Shaping a nanobody to the surface of a COQ10 START domain protein

The site poses a problem of mixed chemistry. Its helices, strands and loops place nonpolar side chains among polar groups and several arginines, so a binder must cover greasy surface while accommodating the charges beside it. The target is a coenzyme Q-binding protein COQ10 START domain-containing protein from Burkholderiales, and the binder is a nanobody. Every structure and every change in binding described here is a computed prediction, unconfirmed by measurement.

Target sequence: MSPTRFVLISRWRLHCPAPQVWALLTHLEGWPQWWPHVREVNIIKRSLPGQTGTHAQLTWQTALGYQLTIDALNTRTERHPDGHGEIEGQSNGDLRGHGLWLIDPVSPDVVDVTYRYQVELTRPWMRRFAPVLRGLFAWNHFTVMRAGAIGMARRLRCEVSEIANWRGGTA

Starting nanobody: QVQLAESGGGLVQPGGSLRLSCSASGGTFDYLIMGWYRQAPGKQRELVASIAPGPGSITNYADSVKGRFTISRDNVEKRVYLEMNNLKPEDTAVYYCNAIEDFTEYWGQGTQVTVSS

Predicted structure:
């Protein structure tokens, strides 16, 4: 796999009902309130009812001291009667890729949240140094994701009992 | 699709109180983030209050209404309320019920609130 491309997977076990997690994830402008690394969310276009295409620009503060600006486009949002759900999107800007959230209720009060991010670096300095720095970039992503899990649990006044991170293809 | 209907607007004296109500249908209420926005003539629509689903029903308020307005939700009746106390002339606006479901935003038709002596 090219050193500028990553498959990054995180899974959180949260002790709260799935609808609360879903509502928090689909309310993009609320992310800065609970996700410490999300500095700003600007809704560019909100899709019409029954459609996809909501587009937001997110400013992320990395654990490495710099910021990333990423355009996120929601391309699929599906909820099933049993509470399972999927949120799919494309990202562009400082990172280009494809993201998939899976919300998997384990019980009425416990939900597993999985995020799979398939991504390529776009900034010239990041691409140039990726062979040396790819481990650090992956570490940053997982640090941001861990903070997200903890921030969500705090916001929802629930417990996170598991945070697992791995690179795709090696799990 | 979610459909929203507001009620409870009207004319009230400064210092008075009103309670707005919004009914939601057509969606899964347990998944909705509900809120109230307002728009005064010639101004941009602004958030007044929002309330998330679930235990604790996490709320947010605009600084201009903190301590005076209270948002609440009734998951059985599928309604959201805005209790407005100590009303001021600057609270005069059309108040809109808002819901977010699955990245999609829904709006009610609005209800007029006028604070005047």
């Amino acid at each position: 796999m090219s050193p500028t491309r990553f498959v990054l997977i995180s899974r959180w076990r949260l002790h709260c009902p799935a609808p609360q997690v879903w509502a928090l994830l689909t309310h993009l402008e609320g992310w800065p309130q609970w996700w410490p690394h999300v500095r700003e969310v600007n809704i560019i276009k909100r899709s019409l009812p029954g459609q996809t295409g909501t587009h937001a620009q997110l400013t992320w503060q990395t654990a490495l001291g710099y910021q990333l600006t990423i355009d996120a486009l929601n391309t699929r949002t599906e909820r099933h009667p049993d509470g399972h759900g999927e949120i799919e999107g494309q990202s562009n800007g400082d990172l280009r890729g494809h993201g998939l959230w899976l919300i998997d209720p384990v019980s009425p009060d416990v939900v597993d949240v999985t995020y799979r991010y398939q991504v390529e670096l776009t900034r010239p300095w990041m691409r140039r140094f990726a062979p040396v720095l790819r481990g650090l970039f992956a570490w940053n992503h997982f640090t941001v994701m861990r903070a997200g899990a903890i921030g969500m649990a705090r916001r929802l006044r629930c417990e996170v009992s598991e945070i697992a991170n791995w690179r795709g293809g090696t799990a | 699709q979610v459909q929203l209907a507001e009620s409870g607007g009207g004319l009230v004296q400064p210092g008075g109180s009103l309670r707005l109500s919004c009914s939601a249908s057509g969606g899964t209420f347990d998944y909705l983030i509900m809120g109230w926005y307002r728009q005064a003539p010639g101004k941009q629509r602004e958030l007044v209050a929002s309330i998330a689903p679930g235990p604790g029903s996490i709320t947010n308020y605009a600084d201009s209404v903190k301590g005076r307005f209270t948002i609440s939700r009734d998951n059985v009746e599928k309604r959201v309320y805005l209790e407005m106390n100590n009303l001021k002339p600057e609270d005069t606006a059309v108040y809109y019920c808002n819901a977010i479901e699955d990245f999609t935003e829904y709006w009610g038709q609005g209800t007029q609130v006028t604070v005047s002596s």

Numbering runs sequentially along each chain, without an antibody numbering scheme. In the starting model, the binder's CDR1 and CDR2 lie against target helices, with Y31 on the target's P19, W22 and R79. CDR3 reaches across to strands and loops. Each variant is compared with the template, meaning the best design so far.

1. With P53T in CDR2, binding is expected to decrease relative to the template. The proline rests on the target's helical A23, whereas the threonine variant cannot be placed reliably. Proline restricts the backbone, so its loss may loosen the loop.

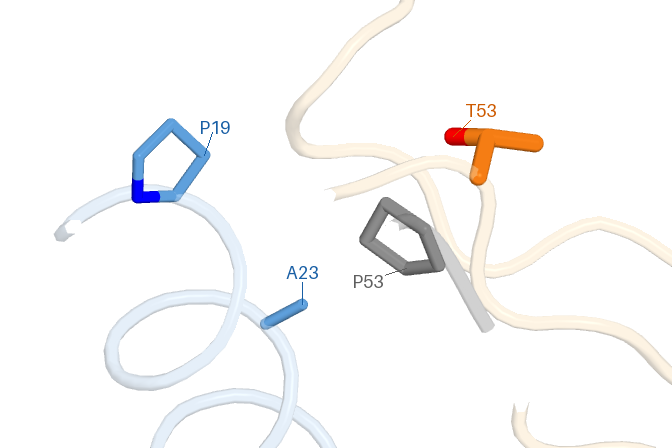
P53T, laid onto the earlier design's pose near target P19 and A23, with the old side chain gray, the new one orange and target residues blue. Dashes in these pictures mark polar contacts in a single prediction; the text follows the consensus of the predictions, so the two can differ.

2. A52D, in CDR2, is predicted to be affinity-enhancing. The alanine has no lasting contact with the target, but the aspartate forms a salt bridge with the target's R155. Pairing with this positive charge probably accounts for the gain, and D52 enters the template.

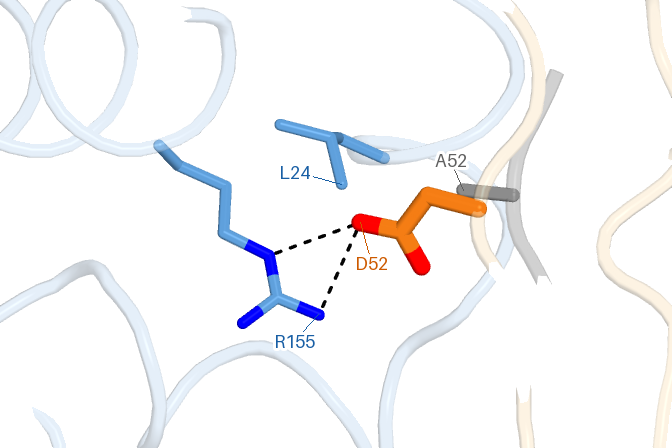
A52D with target L24 and R155.

3. If the binder acquires P55L in CDR2, the modelled complex is much less stable. The proline only grazes the target's Q20, and the leucine variant has no dependable pose. Such a large cost at such a light contact suggests that the proline matters for loop shape.

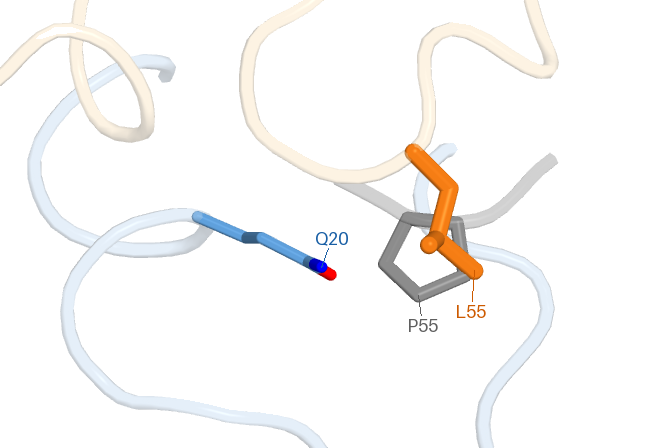
P55L, laid onto the earlier design's pose, with target Q20.

4. Once I58G is made in CDR2, binding is expected to increase. The isoleucine lies against the target's R155 and R157, while glycine merely brushes R155. Lost packing does not explain a gain, although a branched hydrocarbon may be a poor neighbour for these arginines. G58 is carried forward.

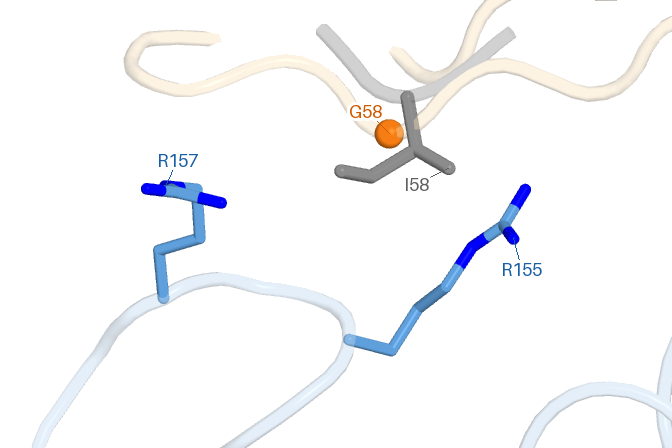
I58G with target R155 and R157.

5. G58Y is predicted to be roughly affinity-neutral. Tyrosine turns a glancing contact with the target's R155 into real packing, without a net benefit. Since a large ring is tolerated, size alone is unlikely to explain the preference for glycine over isoleucine. The template keeps G58.

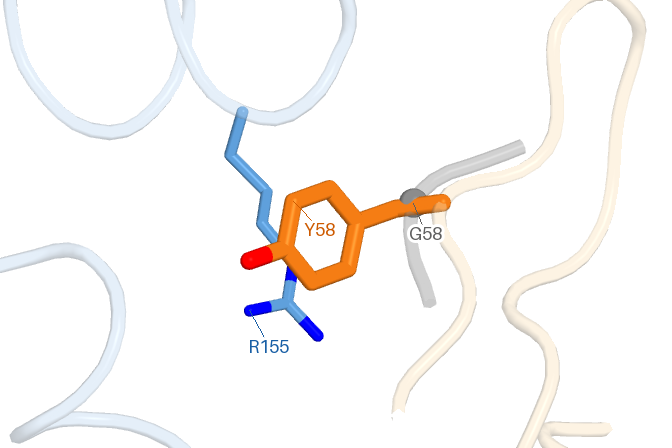
G58Y with target R155.

6. With I33V in CDR1, the modelled complex is about as stable as before. The isoleucine meets the target's A23, L24 and H27, and the shorter valine keeps A23 and H27. The contact with L24 appears dispensable, but the substitution is not adopted here.

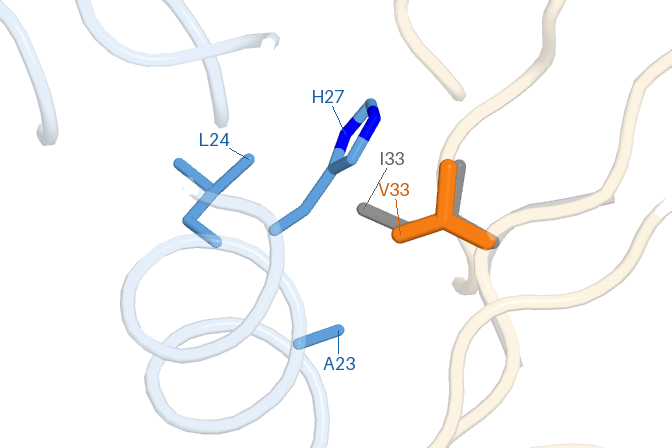
I33V with target A23, L24 and H27.

7. For G54H in CDR2, binding is expected to fall sharply. The glycine just reaches the target's Q20, and the histidine variant finds no convincing placement. Between the binder's P53 and P55, glycine may permit a turn that a bulky residue cannot make.

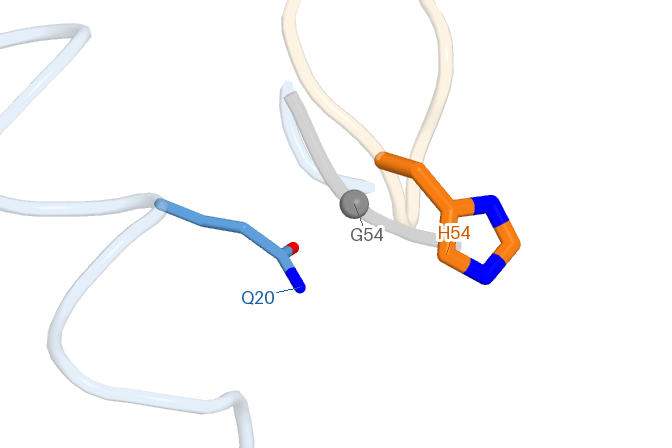
G54H with target Q20.

8. The prediction classes D102L, in CDR3, as affinity-enhancing. The aspartate hydrogen-bonds to the target's W22, rests on T77 and forms a salt bridge with R79. Leucine instead packs against W22 and R79, and its backbone hydrogen-bonds to the target's T26. Elsewhere, the binder's Q1 leaves the target's P49. An indole ring and the hydrocarbon stem of an arginine both offer nonpolar surface, and covering it may be worth more than the lost polar bonds. L102 joins the template.

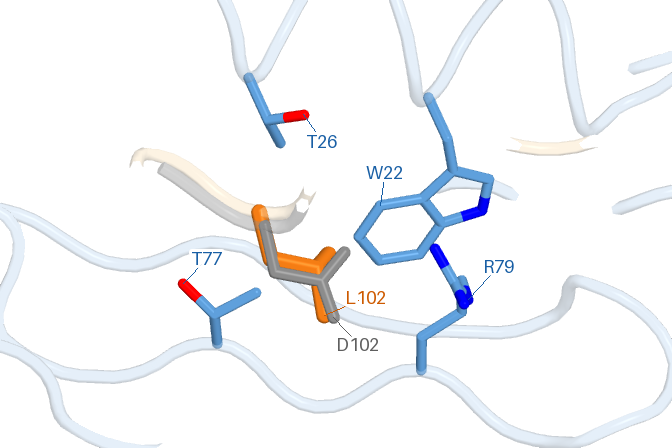
D102L with target W22, T26, T77 and R79.

9. Should the binder carry F103D in CDR3, the complex is predicted to be far less stable. The phenylalanine nestles among the target's T26, L28, T54, N74 and I87, with backbone hydrogen bonds to T26 and T54. The aspartate variant gives no trustworthy pose. A small, charged group probably cannot replace a ring in this partly nonpolar pocket.

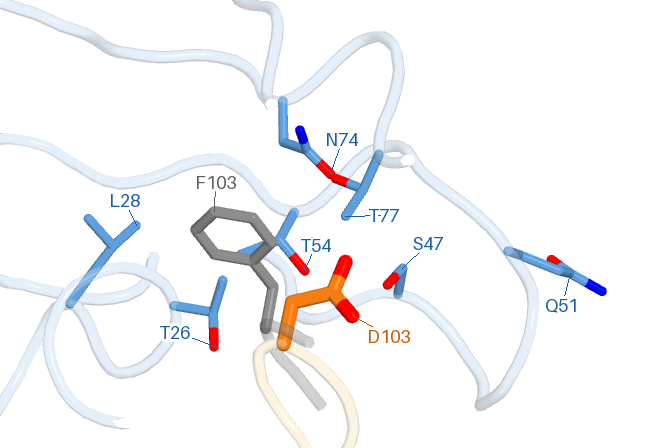
F103D, laid onto the earlier design's pose, with target residues including T26, L28, T54 and N74.

10. When I33V is made again, on the template that now contains L102, binding is expected to increase. Both side chains rest on the target's A23 and H27, and the binder's framework N60 loses a hydrogen bond to the target's Q33. These contacts do not explain the gain. V33 is retained, and the contrast with variant 6 suggests that a substitution's effect can depend on its background.

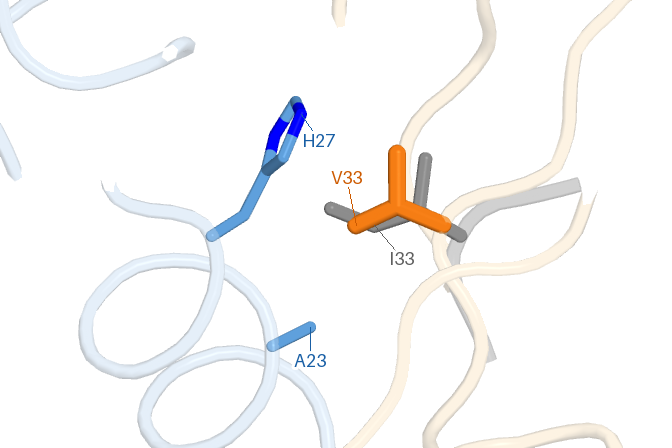
I33V with target A23 and H27.

11. L102G is predicted to be strongly affinity-reducing. In this template, leucine covers the target's W22, T77 and R79 and hydrogen-bonds to T26 through its backbone. Glycine only skims T26 and T77. The binder's F103 gains contact with target T77 but loses its backbone bond to T26, and the binder's T104 leaves target L48. The leucine therefore seems both to fill space and to hold its neighbours in position.

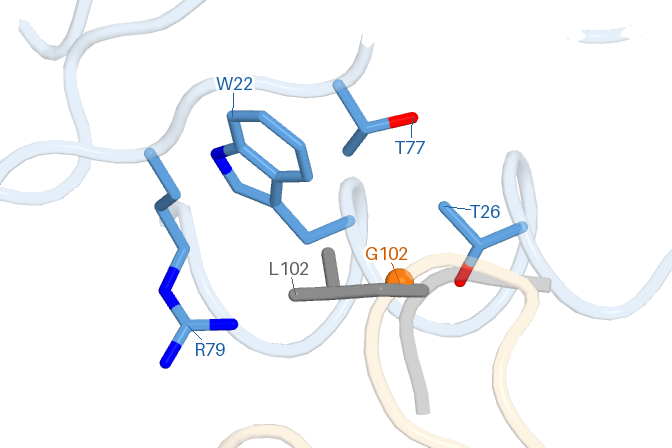
L102G with target W22, T26, T77 and R79.

12. Given T104M in CDR3, the modelled complex is less stable. Threonine lies along the target's loop residues S47, L48 and P49, and methionine keeps only L48 and P49. A compact side chain may fit this loop better than a long, flexible one.

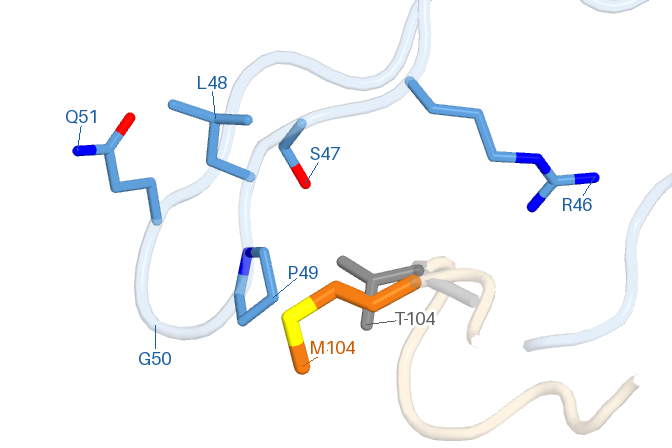
T104M with the target stretch from R46 to Q51.

13. With P53I, binding is expected to drop steeply. Isoleucine preserves the proline's contact with the target's A23 and adds P19 and Q20. The wider contact does not account for the loss, which, as with threonine, may come from giving up the proline's backbone constraint.

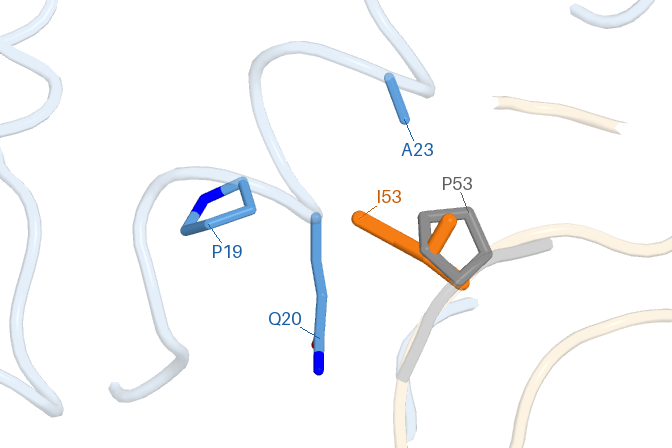
P53I with target P19, Q20 and A23.

14. Y106H, in CDR3, is predicted to be about affinity-neutral. Either ring packs against the target's P49, which suggests that a flat face is enough and the tyrosine hydroxyl is not needed. The template keeps Y106.

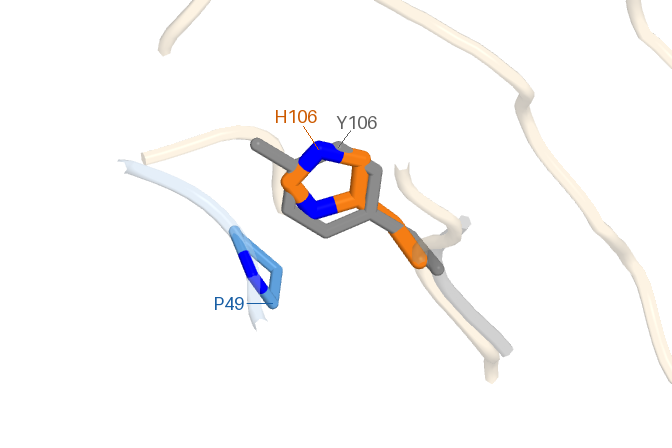
Y106H with target P49.

15. If the binder takes on G58R, the complex is predicted to be much less stable. Glycine sits at the edge of the target's R155, and the arginine variant cannot be positioned with confidence. Because neutral tyrosine is tolerated here, repulsion from the target's R155 and R157 is a likelier cause than bulk.

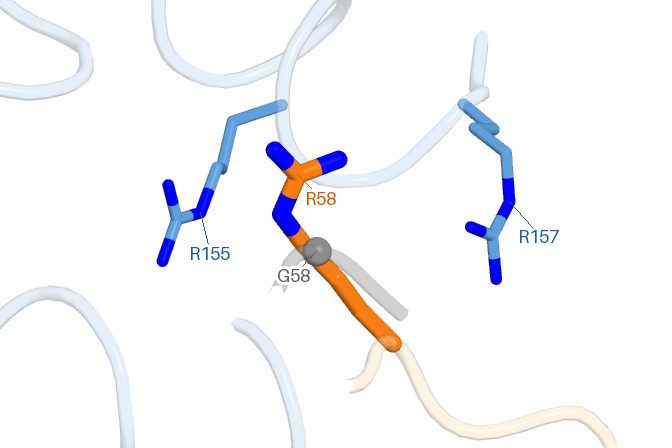
G58R with target R155 and R157.

16. Once F103E is introduced, binding is expected to decrease greatly. No reliable pose emerges to replace the phenylalanine's fit against the target's T26, L28, T54, N74 and I87. Glutamate reaches farther than aspartate yet also fares badly, pointing to the cost of burying a charge, of losing the ring, or both.

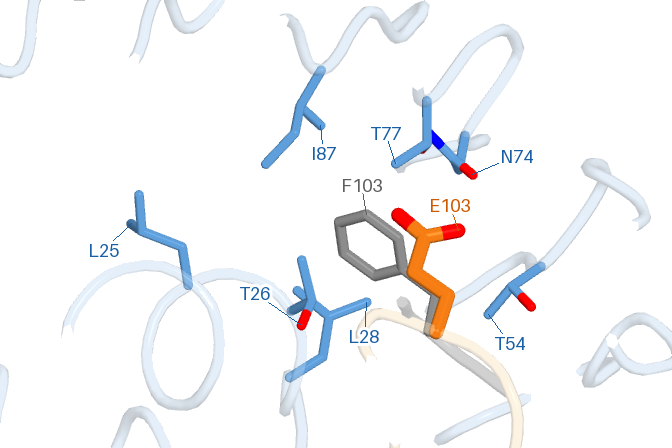
F103E, laid onto the earlier design's pose, with target residues including T26, L28, T54, N74 and I87.

17. P55Y is predicted to be strongly affinity-reducing. Tyrosine, like proline, hardly reaches the target's Q20, so the contacts offer no explanation. Together with the leucine variant, it suggests a structural role for the proline.

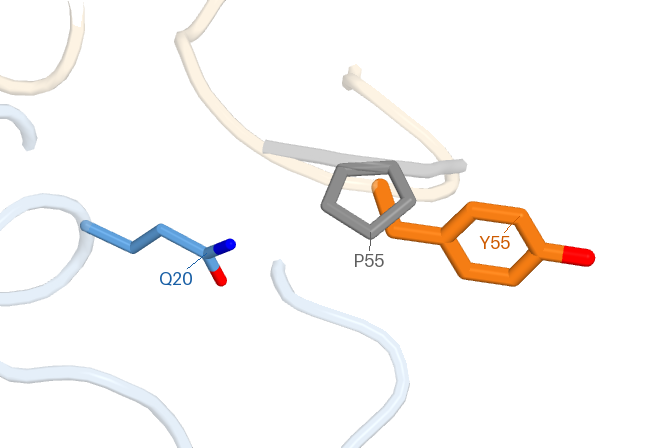
P55Y with target Q20.

18. Assuming the binder carries P53L, the modelled complex is far less stable. Leucine leaves the target's A23, where proline sits, and lies against P19 and Q20 instead. Polar and nonpolar replacements alike lose ground here, consistent with a need for proline's compact, rigid ring.

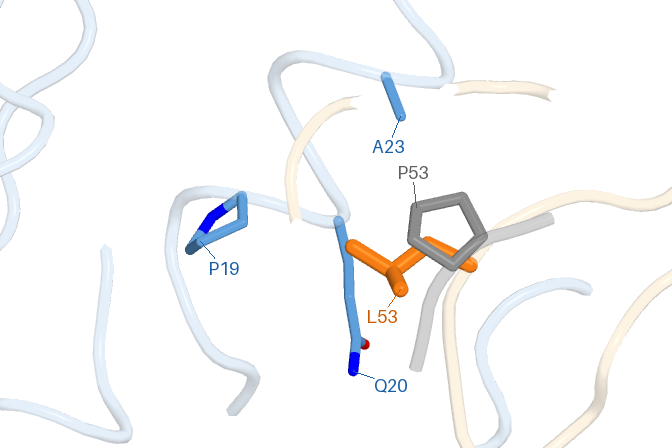
P53L with target P19, Q20 and A23.

The best design overall combines I33V, A52D, I58G and D102L. It is predicted to bind far better than the starting nanobody, and its interface is modelled with confidence.

Final nanobody: QVQLAESGGGLVQPGGSLRLSCSASGGTFDYLVMGWYRQAPGKQRELVASIDPGPGSGTNYADSVKGRFTISRDNVEKRVYLEMNNLKPEDTAVYYCNAIELFTEYWGQGTQVTVSS

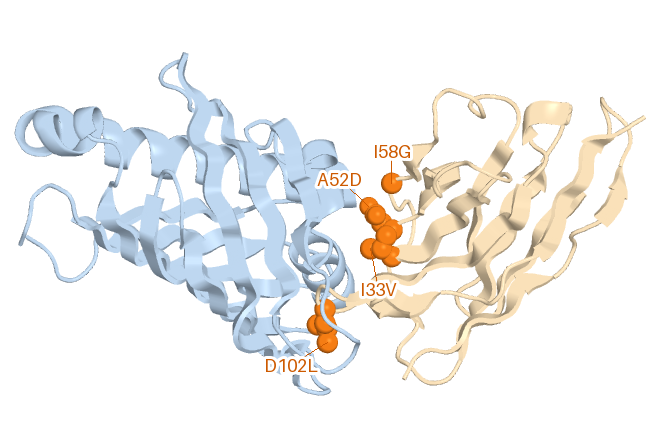
The whole final complex, with the target pale blue, the binder pale orange and side chains that differ from the start as orange spheres.

Against this target, the predictions favor a nonpolar centre in CDR3. The binder's F103 fills the pocket around the target's L28 and I87, L102 covers the target's W22, T77 and R79, and both backbones bond to the target's T26. Along the target's S47 to P49 loop, compact threonine is preferred to methionine at binder position 104, while either tyrosine or histidine serves at 106. In CDR1, valine at 33 suits the target's A23 and H27 once L102 is present.

Around that centre, the predictions favor an acid at binder position 52 to meet the target's R155, with glycine or tyrosine at 58. The binder's Y31 packing and the salt bridges from its E101 and E105 to the target's R79 and R46 appear in both the starting and final models, though no variant tests them. The changes to avoid are an acid at binder position 103, glycine at 102, a positive charge at 58 and disturbance of the P53, G54 and P55 turn, where every substitution tried is predicted to weaken binding.